Side-chain swaps in a minibinder against a Maritalea 2'-5' RNA ligase family protein

A histidine on a beta strand, one of a pair that each have a threonine two places along, is the most distinctive residue of this site. The target is a 2'-5' RNA ligase family protein from Maritalea, possibly one domain of it, and the binder is a helical protein of 66 residues. Nothing here rests on measurement: every structure and every outcome is computed.

Target sequence: MGSAVSLVARNKSARAITHLWQEVSGFETSPSMPTLNYPPHFTFAMFEHVTGAQLKRQLNEVFKRTKPVRVTFDKIKFFDVEPMVVWAAPVQVPRLLALHHEIHGQVDAAKCRANYLPGKWHPHCTLATQIDPANREAVLRYINAEIGEFDVIFNSIEIIEFSPIEVIKQWRLDL

Starting binder: MSEPKSMFDLFMEALSKAKSPEEEAEVLGYFMRRIKDASPRDRQEMIFFASDFGMSPEDAARLERQ

Co-folded model of the target and the binder:
């Protein structure tokens, strides 16, 4: 049983990412991110033995005062694994890292998956998780094309529990 | 605990046992190649975790240069 903390784009600016989801899904063995029924997001922490209720108690005071994060994207990158994972790379990371630091000041690091710990975490906004190997050259040409700059406003912080996926608490970060 | 484990449960168990970014990538690859055999619920959960395939900035930079 697992839980996660995600920064989420629940507004029209998310369309820039969901448009990319649709384009990149054509290179996949079957669509991944479009089938998720969850908006574009960054996952800041993942736990195997912490309940959503416990995370809500630990993080409520931080998230009540947290402001939306505007993230500029100008590149698509990938992790060269099989299947290849494709993601949109943020230009600005300091605000994401500052929020990450705040979150990890309130939670039990011993219960968090190691790649989400301070010093280990690499923020990325995933576009595809299952690129068909036959499309490797085509997707690399797509990735290397200029995509221009675009901004996405991440205006919601959410606690999710797994099995099934359920949003336990949502803080809307309006300014 | 007498019930059969779902494909998502097997995926999470395998991830918890991985001790390196390379082992995590092997687990991810194994389960993603079998994703069409998973239930619709298991597919969504597996995709969510695969989208969070994380690694250190050093490991990410190494893999990005390939």
């Amino acid at each position: 049983m697992g839980s996660a903390v995600s920064l989420v784009a629940r507004n029209k600016s998310a369309r820039a990412i969901t448009h990319l989801w649709q384009e990149v899904s054509g290179f996949e063995t079957s669509p991944s991110m479009p089938t998720l029924n969850y908006p574009p997001h960054f996952t800041f922490a993942m736990f195997e033995h912490v309940t959503g209720a416990q995370l809500k108690r630990q993080l409520n005071e931080v998230f009540k005062r947290t402001k939306p994060v505007r993230v500029t994207f100008d590149k698509i990158k990938f992790f060269d694994v099989e299947p290849m994972v494709v993601w949109a790379a943020p230009v600005q990371v300091p605000r994401l890292l500052a929020l990450h630091h705040e979150i990890h000041g309130q939670v039990d690091a011993a219960k968090c998956r190691a790649n989400y710990l301070p010093g280990k975490w690499h923020p990325h906004c995933t576009l595809a998780t299952q690129i068909d190997p036959a499309n490797r050259e085509a997707v690399l040409r797509y990735i290397n094309a200029e995509i221009g700059e675009f901004d996405v406003i991440f205006n919601s912080i959410e606690i999710i529990e797994f099995s099934p996926i359920e949003v336990i608490k949502q803080w809307r970060l309006d300014l | 605990m007498s019930e059969p484990k779902s494909m998502f449960d097997l995926f999470m168990e395998a991830l918890s046992k991985a001790k390196s970014p390379e082992e995590e990538a092997e687990v991810l690859g194994y389960f993603m190649r079998r994703i069409k055999d998973a239930s619709p619920r298991d597919r969504q959960e597996m995709i969510f975790f695969a989208s969070d395939f994380g690694m250190s900035p050093e490991d990410a930079a190494r893999l990005e240069r390939q």

Each mutant is made from the parent, the best design so far, and compared with it. Swaps are always in the binder, and they carry forward only when a mutant becomes the parent.

Met55, in the loop after helix 3, rests against target Phe79. What does Met55→Tyr do?

Prediction: The mutant finishes level with the parent. Tyrosine also lies against Phe79, and its ring seems to add little in this setting.

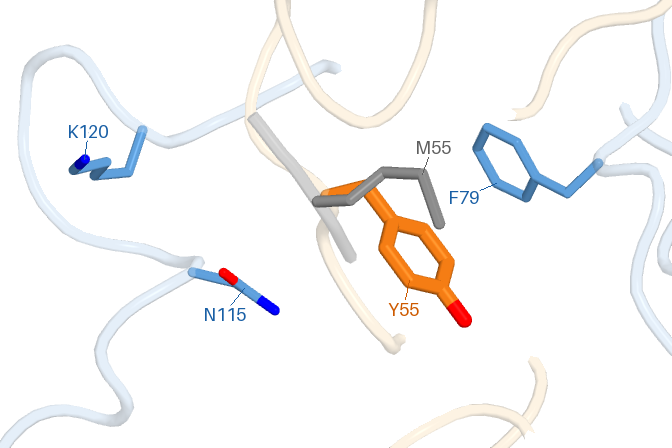
Met55→Tyr, with the old side chain gray, the new one orange, and target Phe79, Asn115 and Lys120 blue. Here and below, any dashes link polar atoms that lie close in one sampled model; the discussion ignores those that don't recur across predictions.

Pro21, in helix 2, has no lasting contact with the target. Does Pro21→Ser matter?

Prediction: Modelled affinity is about the same. Serine finds no steady partner either, and binder Phe8 leaves target Phe162 at no evident cost.

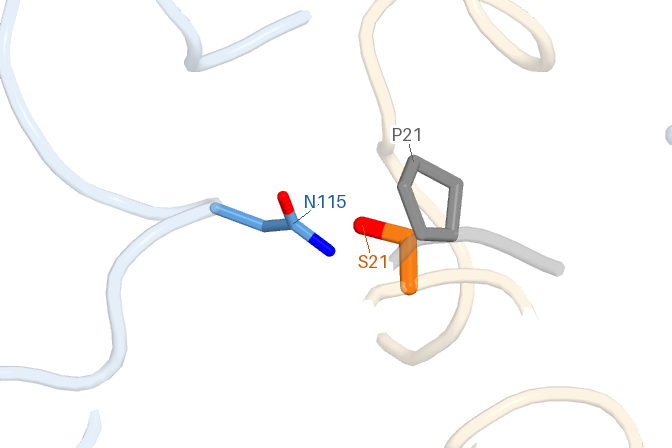
Pro21→Ser, shown with target Asn115.

In helix 3, Phe48 sits among target Leu36, Tyr38, His41, Ile160, Phe162 and Ile165, while Ala50 touches target Thr129. How do Phe48→Lys and Ala50→Phe fare together?

Prediction: The mutant comes out behind, and the model cannot place it reliably. Burying a charge in a largely hydrophobic pocket is a likely cost, though bulk at position 50 may contribute.

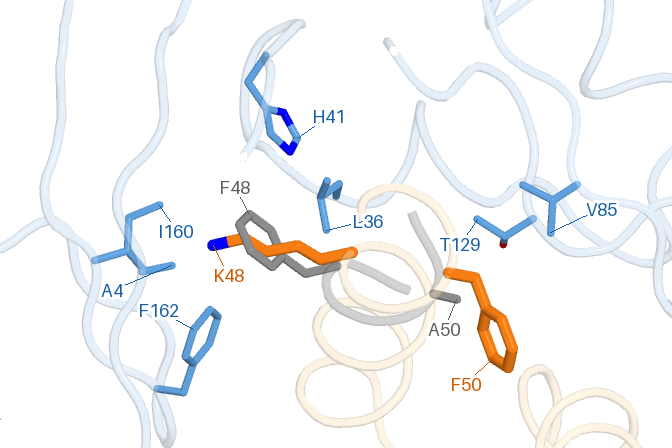
Phe48→Lys and Ala50→Phe laid onto the parent's pose, with target Leu36, His41, Thr129 and Phe162.

Pro57, in helix 4, leans on target Lys120. What follows from Pro57→Ala?

Prediction: The effect is neutral. Alanine has the amide hydrogen that proline lacks, and its backbone hydrogen-bonds to that of Lys120. Binder Phe48 loses touch with target His41, perhaps offsetting this.

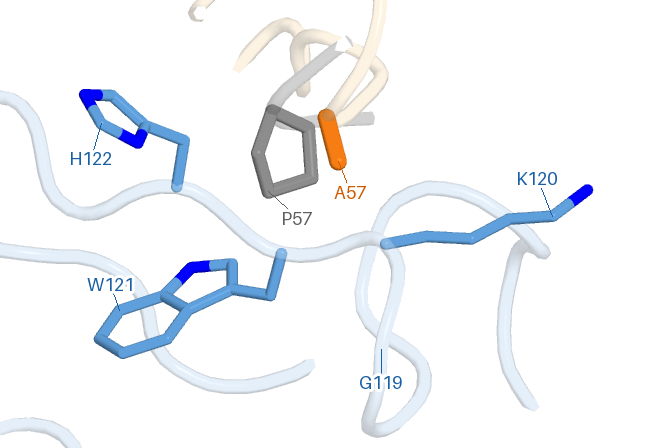
Pro57→Ala beside target Gly119, Lys120, Trp121 and His122.

Arg65, in the binder's tail, has no regular partner on the target. What does Arg65→Gly bring?

Prediction: The mutant comes out ahead and becomes the parent. Gly65 forms a backbone hydrogen bond with the backbone of target Phe78, plausibly because a flexible glycine lets the tail settle along that strand. Binder Met55 gains a similar bond to target His122. Binder Gln44 shifts its hydrogen bond from the backbone of target Thr35 to that of Leu36 and reaches Ile165, while binder Phe8 leaves target Phe162.

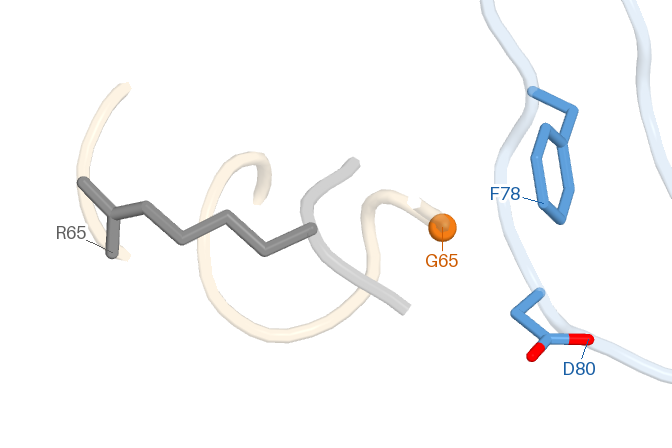
Arg65→Gly with target Phe78 and Asp80, the old binder laid onto the new pose.

Gly29, in helix 2, grazes target Glu82 and Pro83, and Phe48 fills its hydrophobic pocket. What happens with Gly29→Ala plus Phe48→Ile?

Prediction: Binding is less likely, by the model, and no dependable pose emerges. Isoleucine is hydrophobic but may be too short and branched to replace the ring. The added methyl at position 29 could also crowd the target.

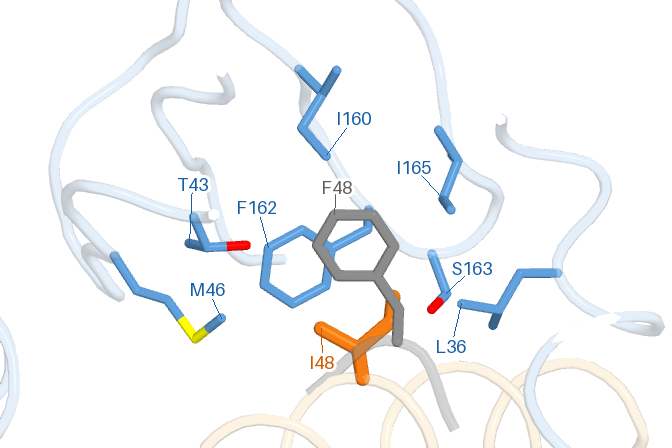
Phe48→Ile among target Leu36, Met46, Ile160, Phe162 and Ile165.

Glu45, in helix 3, hydrogen-bonds to the backbone of target Ser163 and lies against Ser163 and Ile165. How does Glu45→Gln compare?

Prediction: Computed affinity holds steady. Glutamine keeps the hydrogen bond and the Ile165 contact, suggesting that the negative charge is dispensable.

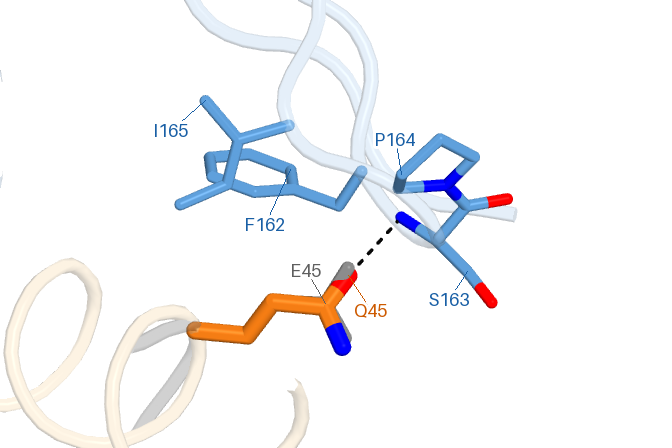
Glu45→Gln beside target Phe162, Ser163, Pro164 and Ile165.

Leu15, in helix 1, only brushes target Arg113. What is the effect of Leu15→Ile?

Prediction: Modelled affinity falls. Isoleucine brushes Arg113 just as lightly, and binder Arg41 gains contact with target Ser163, so the contacts do not explain the loss. A beta-branched residue may suit the helix less well.

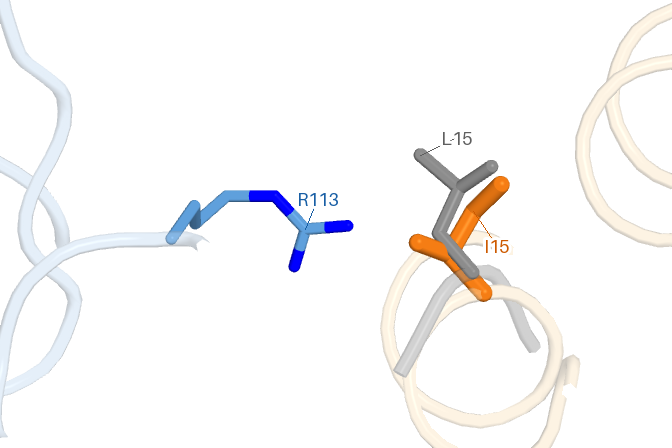
Leu15→Ile, shown with target Arg113.

Gln44, in helix 3, bonds to the backbone of target Leu36 and touches Leu36 and Ile165. Met55 pairs its backbone with that of target His122. What do Gln44→Arg and Met55→Leu do together?

Prediction: The mutant roughly ties with the parent. Those contacts all survive, and Leu55 touches target Phe79. Further additions, including a salt bridge from binder Glu24 to target Arg113, yield no net gain.

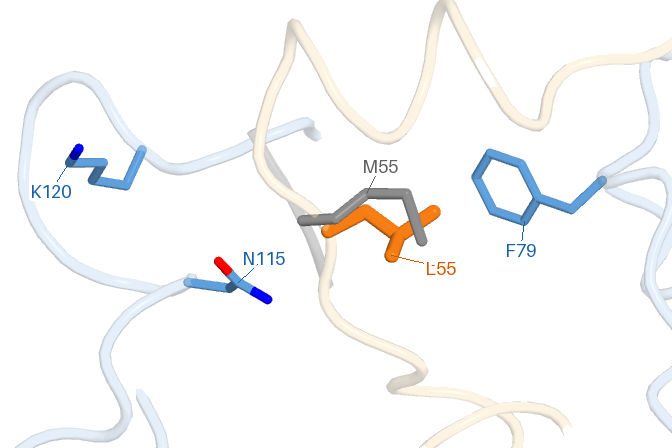
Met55→Leu with target Phe79, Asn115 and Lys120.

Leu63, in helix 4, shares a main-chain hydrogen bond with target Asp80. How does Leu63→Gln fare?

Prediction: The computed effect is negative. The bond disappears, and glutamine merely skims target Lys77, Phe78 and Trp87. Among other shifts, binder Glu24 loses its hydrogen bond to target Asn115. A polar side chain may seat this end of the helix less well.

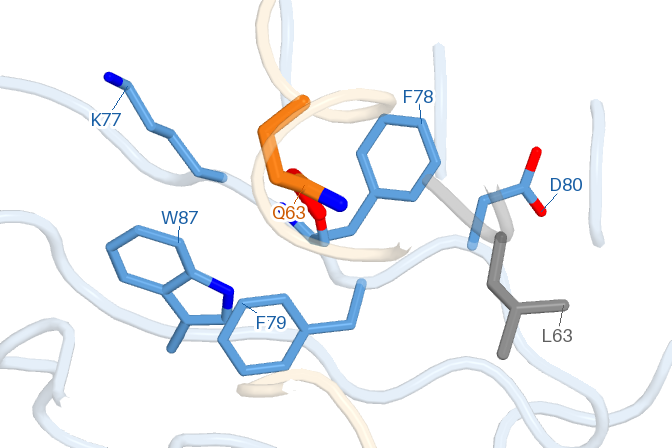
Leu63→Gln with target Lys77, Phe78, Asp80 and Trp87, the old binder laid onto the new pose.

Glu24, in helix 2, hydrogen-bonds to target Asn115, and Gly65 to the backbone of target Phe78. What comes of Glu24→Asp with Gly65→Phe?

Prediction: The mutant comes out far behind, with its placement uncertain. Aspartate may be too short to reach Asn115, and phenylalanine may hinder the tail, but the two effects cannot be separated.

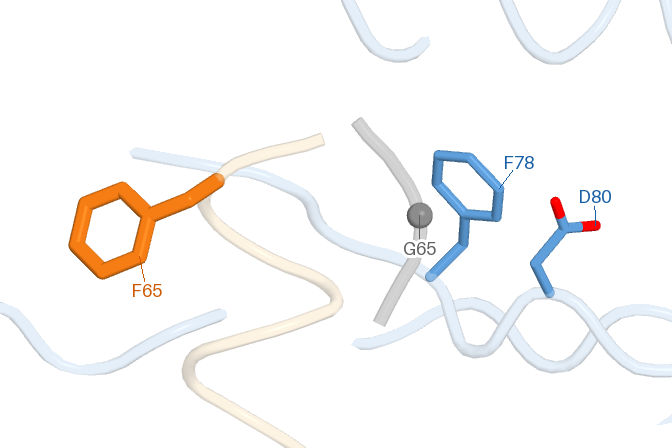
Gly65→Phe laid onto the parent's pose, with target Phe78 and Asp80.

Phe48 contacts the target pocket lined by Leu36, Tyr38, His41, Ile160, Phe162 and Ile165. What does Phe48→Ala do alone?

Prediction: Modelled affinity falls steeply, and no convincing complex forms. A methyl group presumably leaves the pocket mostly empty. This single swap shows the importance of Phe48, which the earlier pairs could only suggest.

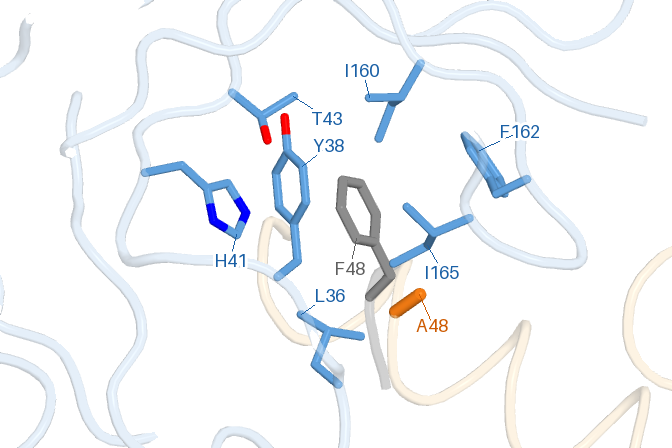
Phe48→Ala among target Leu36, Tyr38, His41, Ile160, Phe162 and Ile165.

Its neighbour in helix 3, Phe49, lies against target Met46. What about Phe49→Met?

Prediction: The mutant is about as likely to bind, by the model. Methionine keeps the Met46 contact, so a flexible hydrophobic chain appears sufficient. Binder Glu64 shifts its packing from target Lys77 to Phe79.

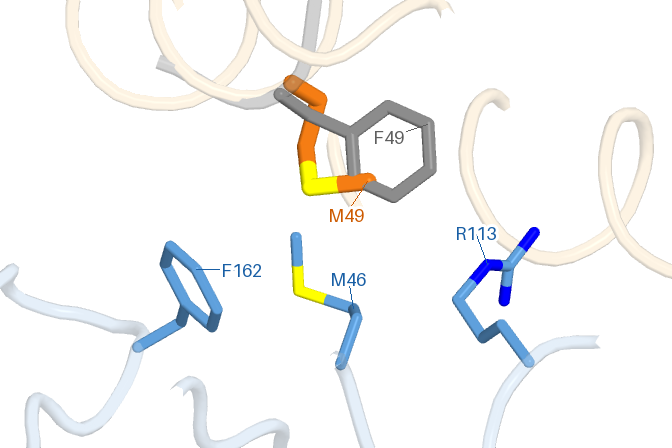
Phe49→Met with target Met46, Arg113 and Phe162.

Gly29 lies at the edge of target Glu82 and Pro83, while Glu45 engages target Ser163 and Ile165. How do Gly29→Arg and Glu45→Arg fare?

Prediction: The computed effect is strongly negative, and the pose is unresolved. Arginine may not fit where glycine sat, or may disturb the contacts around Ser163. Either swap could be responsible.

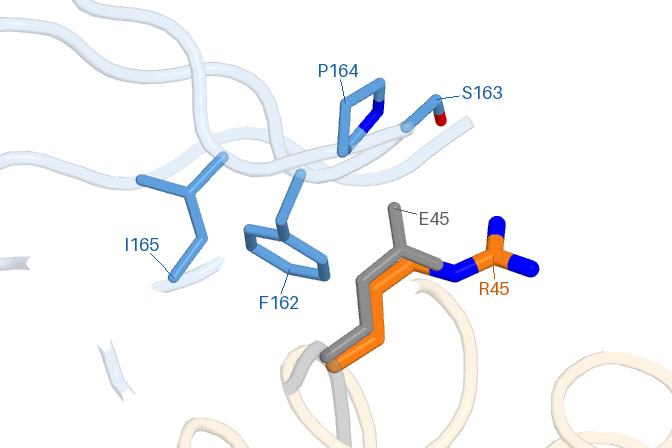
Glu45→Arg beside target Phe162, Ser163, Pro164 and Ile165.

The parent's Leu63 has its backbone bond to target Asp80. What does Leu63→Ile change?

Prediction: The mutant comes out behind. Isoleucine nestles against target Phe79, Trp87 and His122, yet the Asp80 bond is lost, as is that from binder Glu24 to target Asn115. Glutamine lost the same bonds, so leucine's shape probably matters beyond its hydrophobicity.

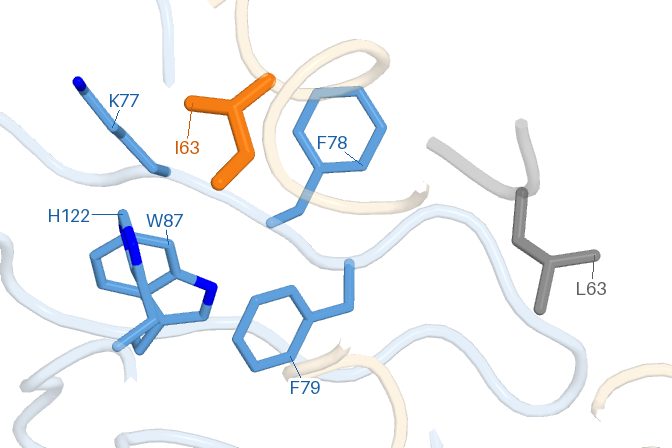
Leu63→Ile with target Phe79, Trp87 and His122, the old binder laid onto the new pose.

In helix 3, Ala50 touches target Thr129. Asp52 hydrogen-bonds to target Thr43 and, through its own backbone, to target Tyr116. What results from Ala50→Arg with Asp52→Ser?

Prediction: Modelled affinity rises, and this mutant becomes the parent. Arg50 stays on Thr129, while Ser52 keeps the old bonds and adds one to target His41. The backbones of binder Phe53 and Gly54 now bond to Tyr116, although binder Phe53 and Ala60 leave target Phe79. A small neutral hydroxyl may suit this spot better than a carboxylate, but neither swap can be credited alone.

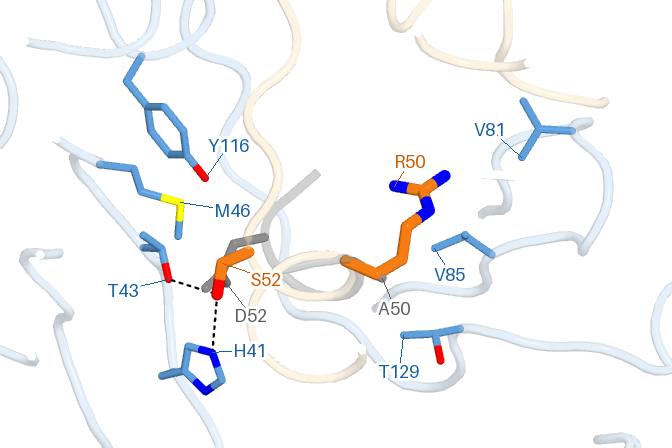
Asp52→Ser and Ala50→Arg with target His41, Thr43, Tyr116 and Thr129.

In this parent, Met55 touches target Phe79 and bonds backbone to backbone with target His122. What does Met55→Tyr do here?

Prediction: The mutant is more likely to bind, by the model, and becomes the parent. Tyrosine keeps both interactions, and binder Ala60, Leu63 and Glu64 close in on Phe79. Binder Phe53 loses its bond to target Tyr116, and binder Ser56 leaves target Lys120. The same swap was neutral at the start, so the intervening changes may have let the ring promote tighter packing around Phe79.

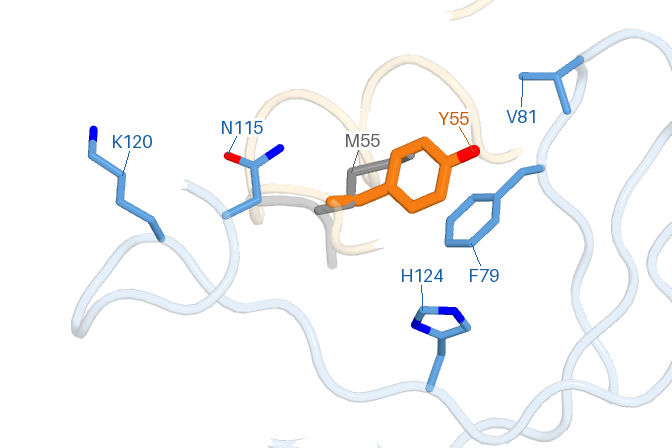
Met55→Tyr with target Phe79, Val81, Asn115, Lys120 and His124.

Arg50, within helix 3, rests on target Thr129. What follows from Arg50→Pro?

Prediction: Computed affinity falls sharply, leaving no trustworthy pose. Alanine and arginine both suit a helix, whereas proline probably distorts the one that carries Phe48 and Ser52.

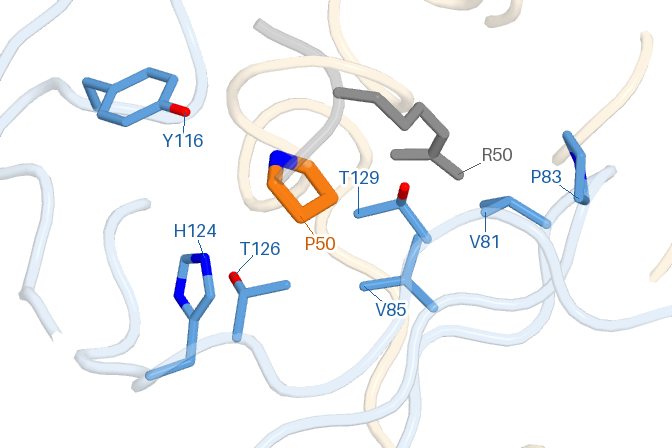
Arg50→Pro with target Val85, His124, Thr126 and Thr129.

The best design overall carries Ala50→Arg, Asp52→Ser, Met55→Tyr and Arg65→Gly. It comes out far ahead of the start in the prediction, with a confidently modelled interface.

Final binder: MSEPKSMFDLFMEALSKAKSPEEEAEVLGYFMRRIKDASPRDRQEMIFFRSSFGYSPEDAARLEGQ

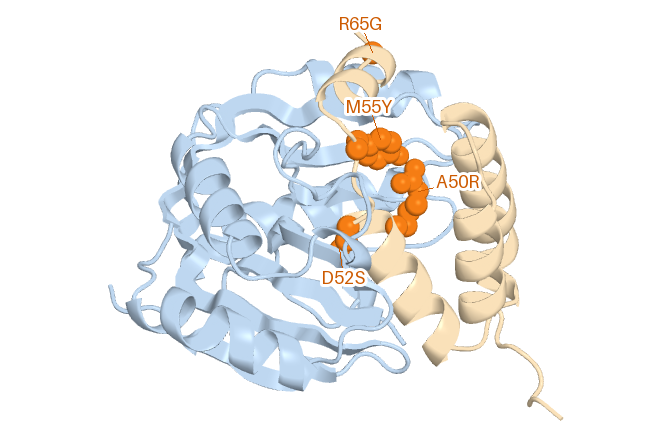
The whole final complex, with the target pale blue, the binder pale orange and the side chains that differ from the start as orange spheres.

Against this target, the predictions favor an unbroken helix 3 that sets binder Phe48 among target Leu36, Tyr38, Ile160, Phe162 and Ile165. Nearby binder positions are more forgiving: 45 takes glutamate or glutamine, 49 takes phenylalanine or methionine, and 44 keeps its hydrogen bond as glutamine or arginine. Arg50 and Ser52 are favored as a pair, with the serine bonding to target Thr43.

Beyond that helix, the predictions favor binder Tyr55, in the company of the other retained swaps, packed with Ala60 and Leu63 around target Phe79. They also favor backbone bonds from binder Leu63 and Gly65 to target Asp80 and Phe78, respectively. They argue against removing the ring at binder position 48, and against proline at 50, isoleucine at 15, and isoleucine or glutamine at 63. Larger residues at 29, arginine at 45, aspartate at 24 and phenylalanine at 50 or 65 also call for caution, though each lost only as part of a pair.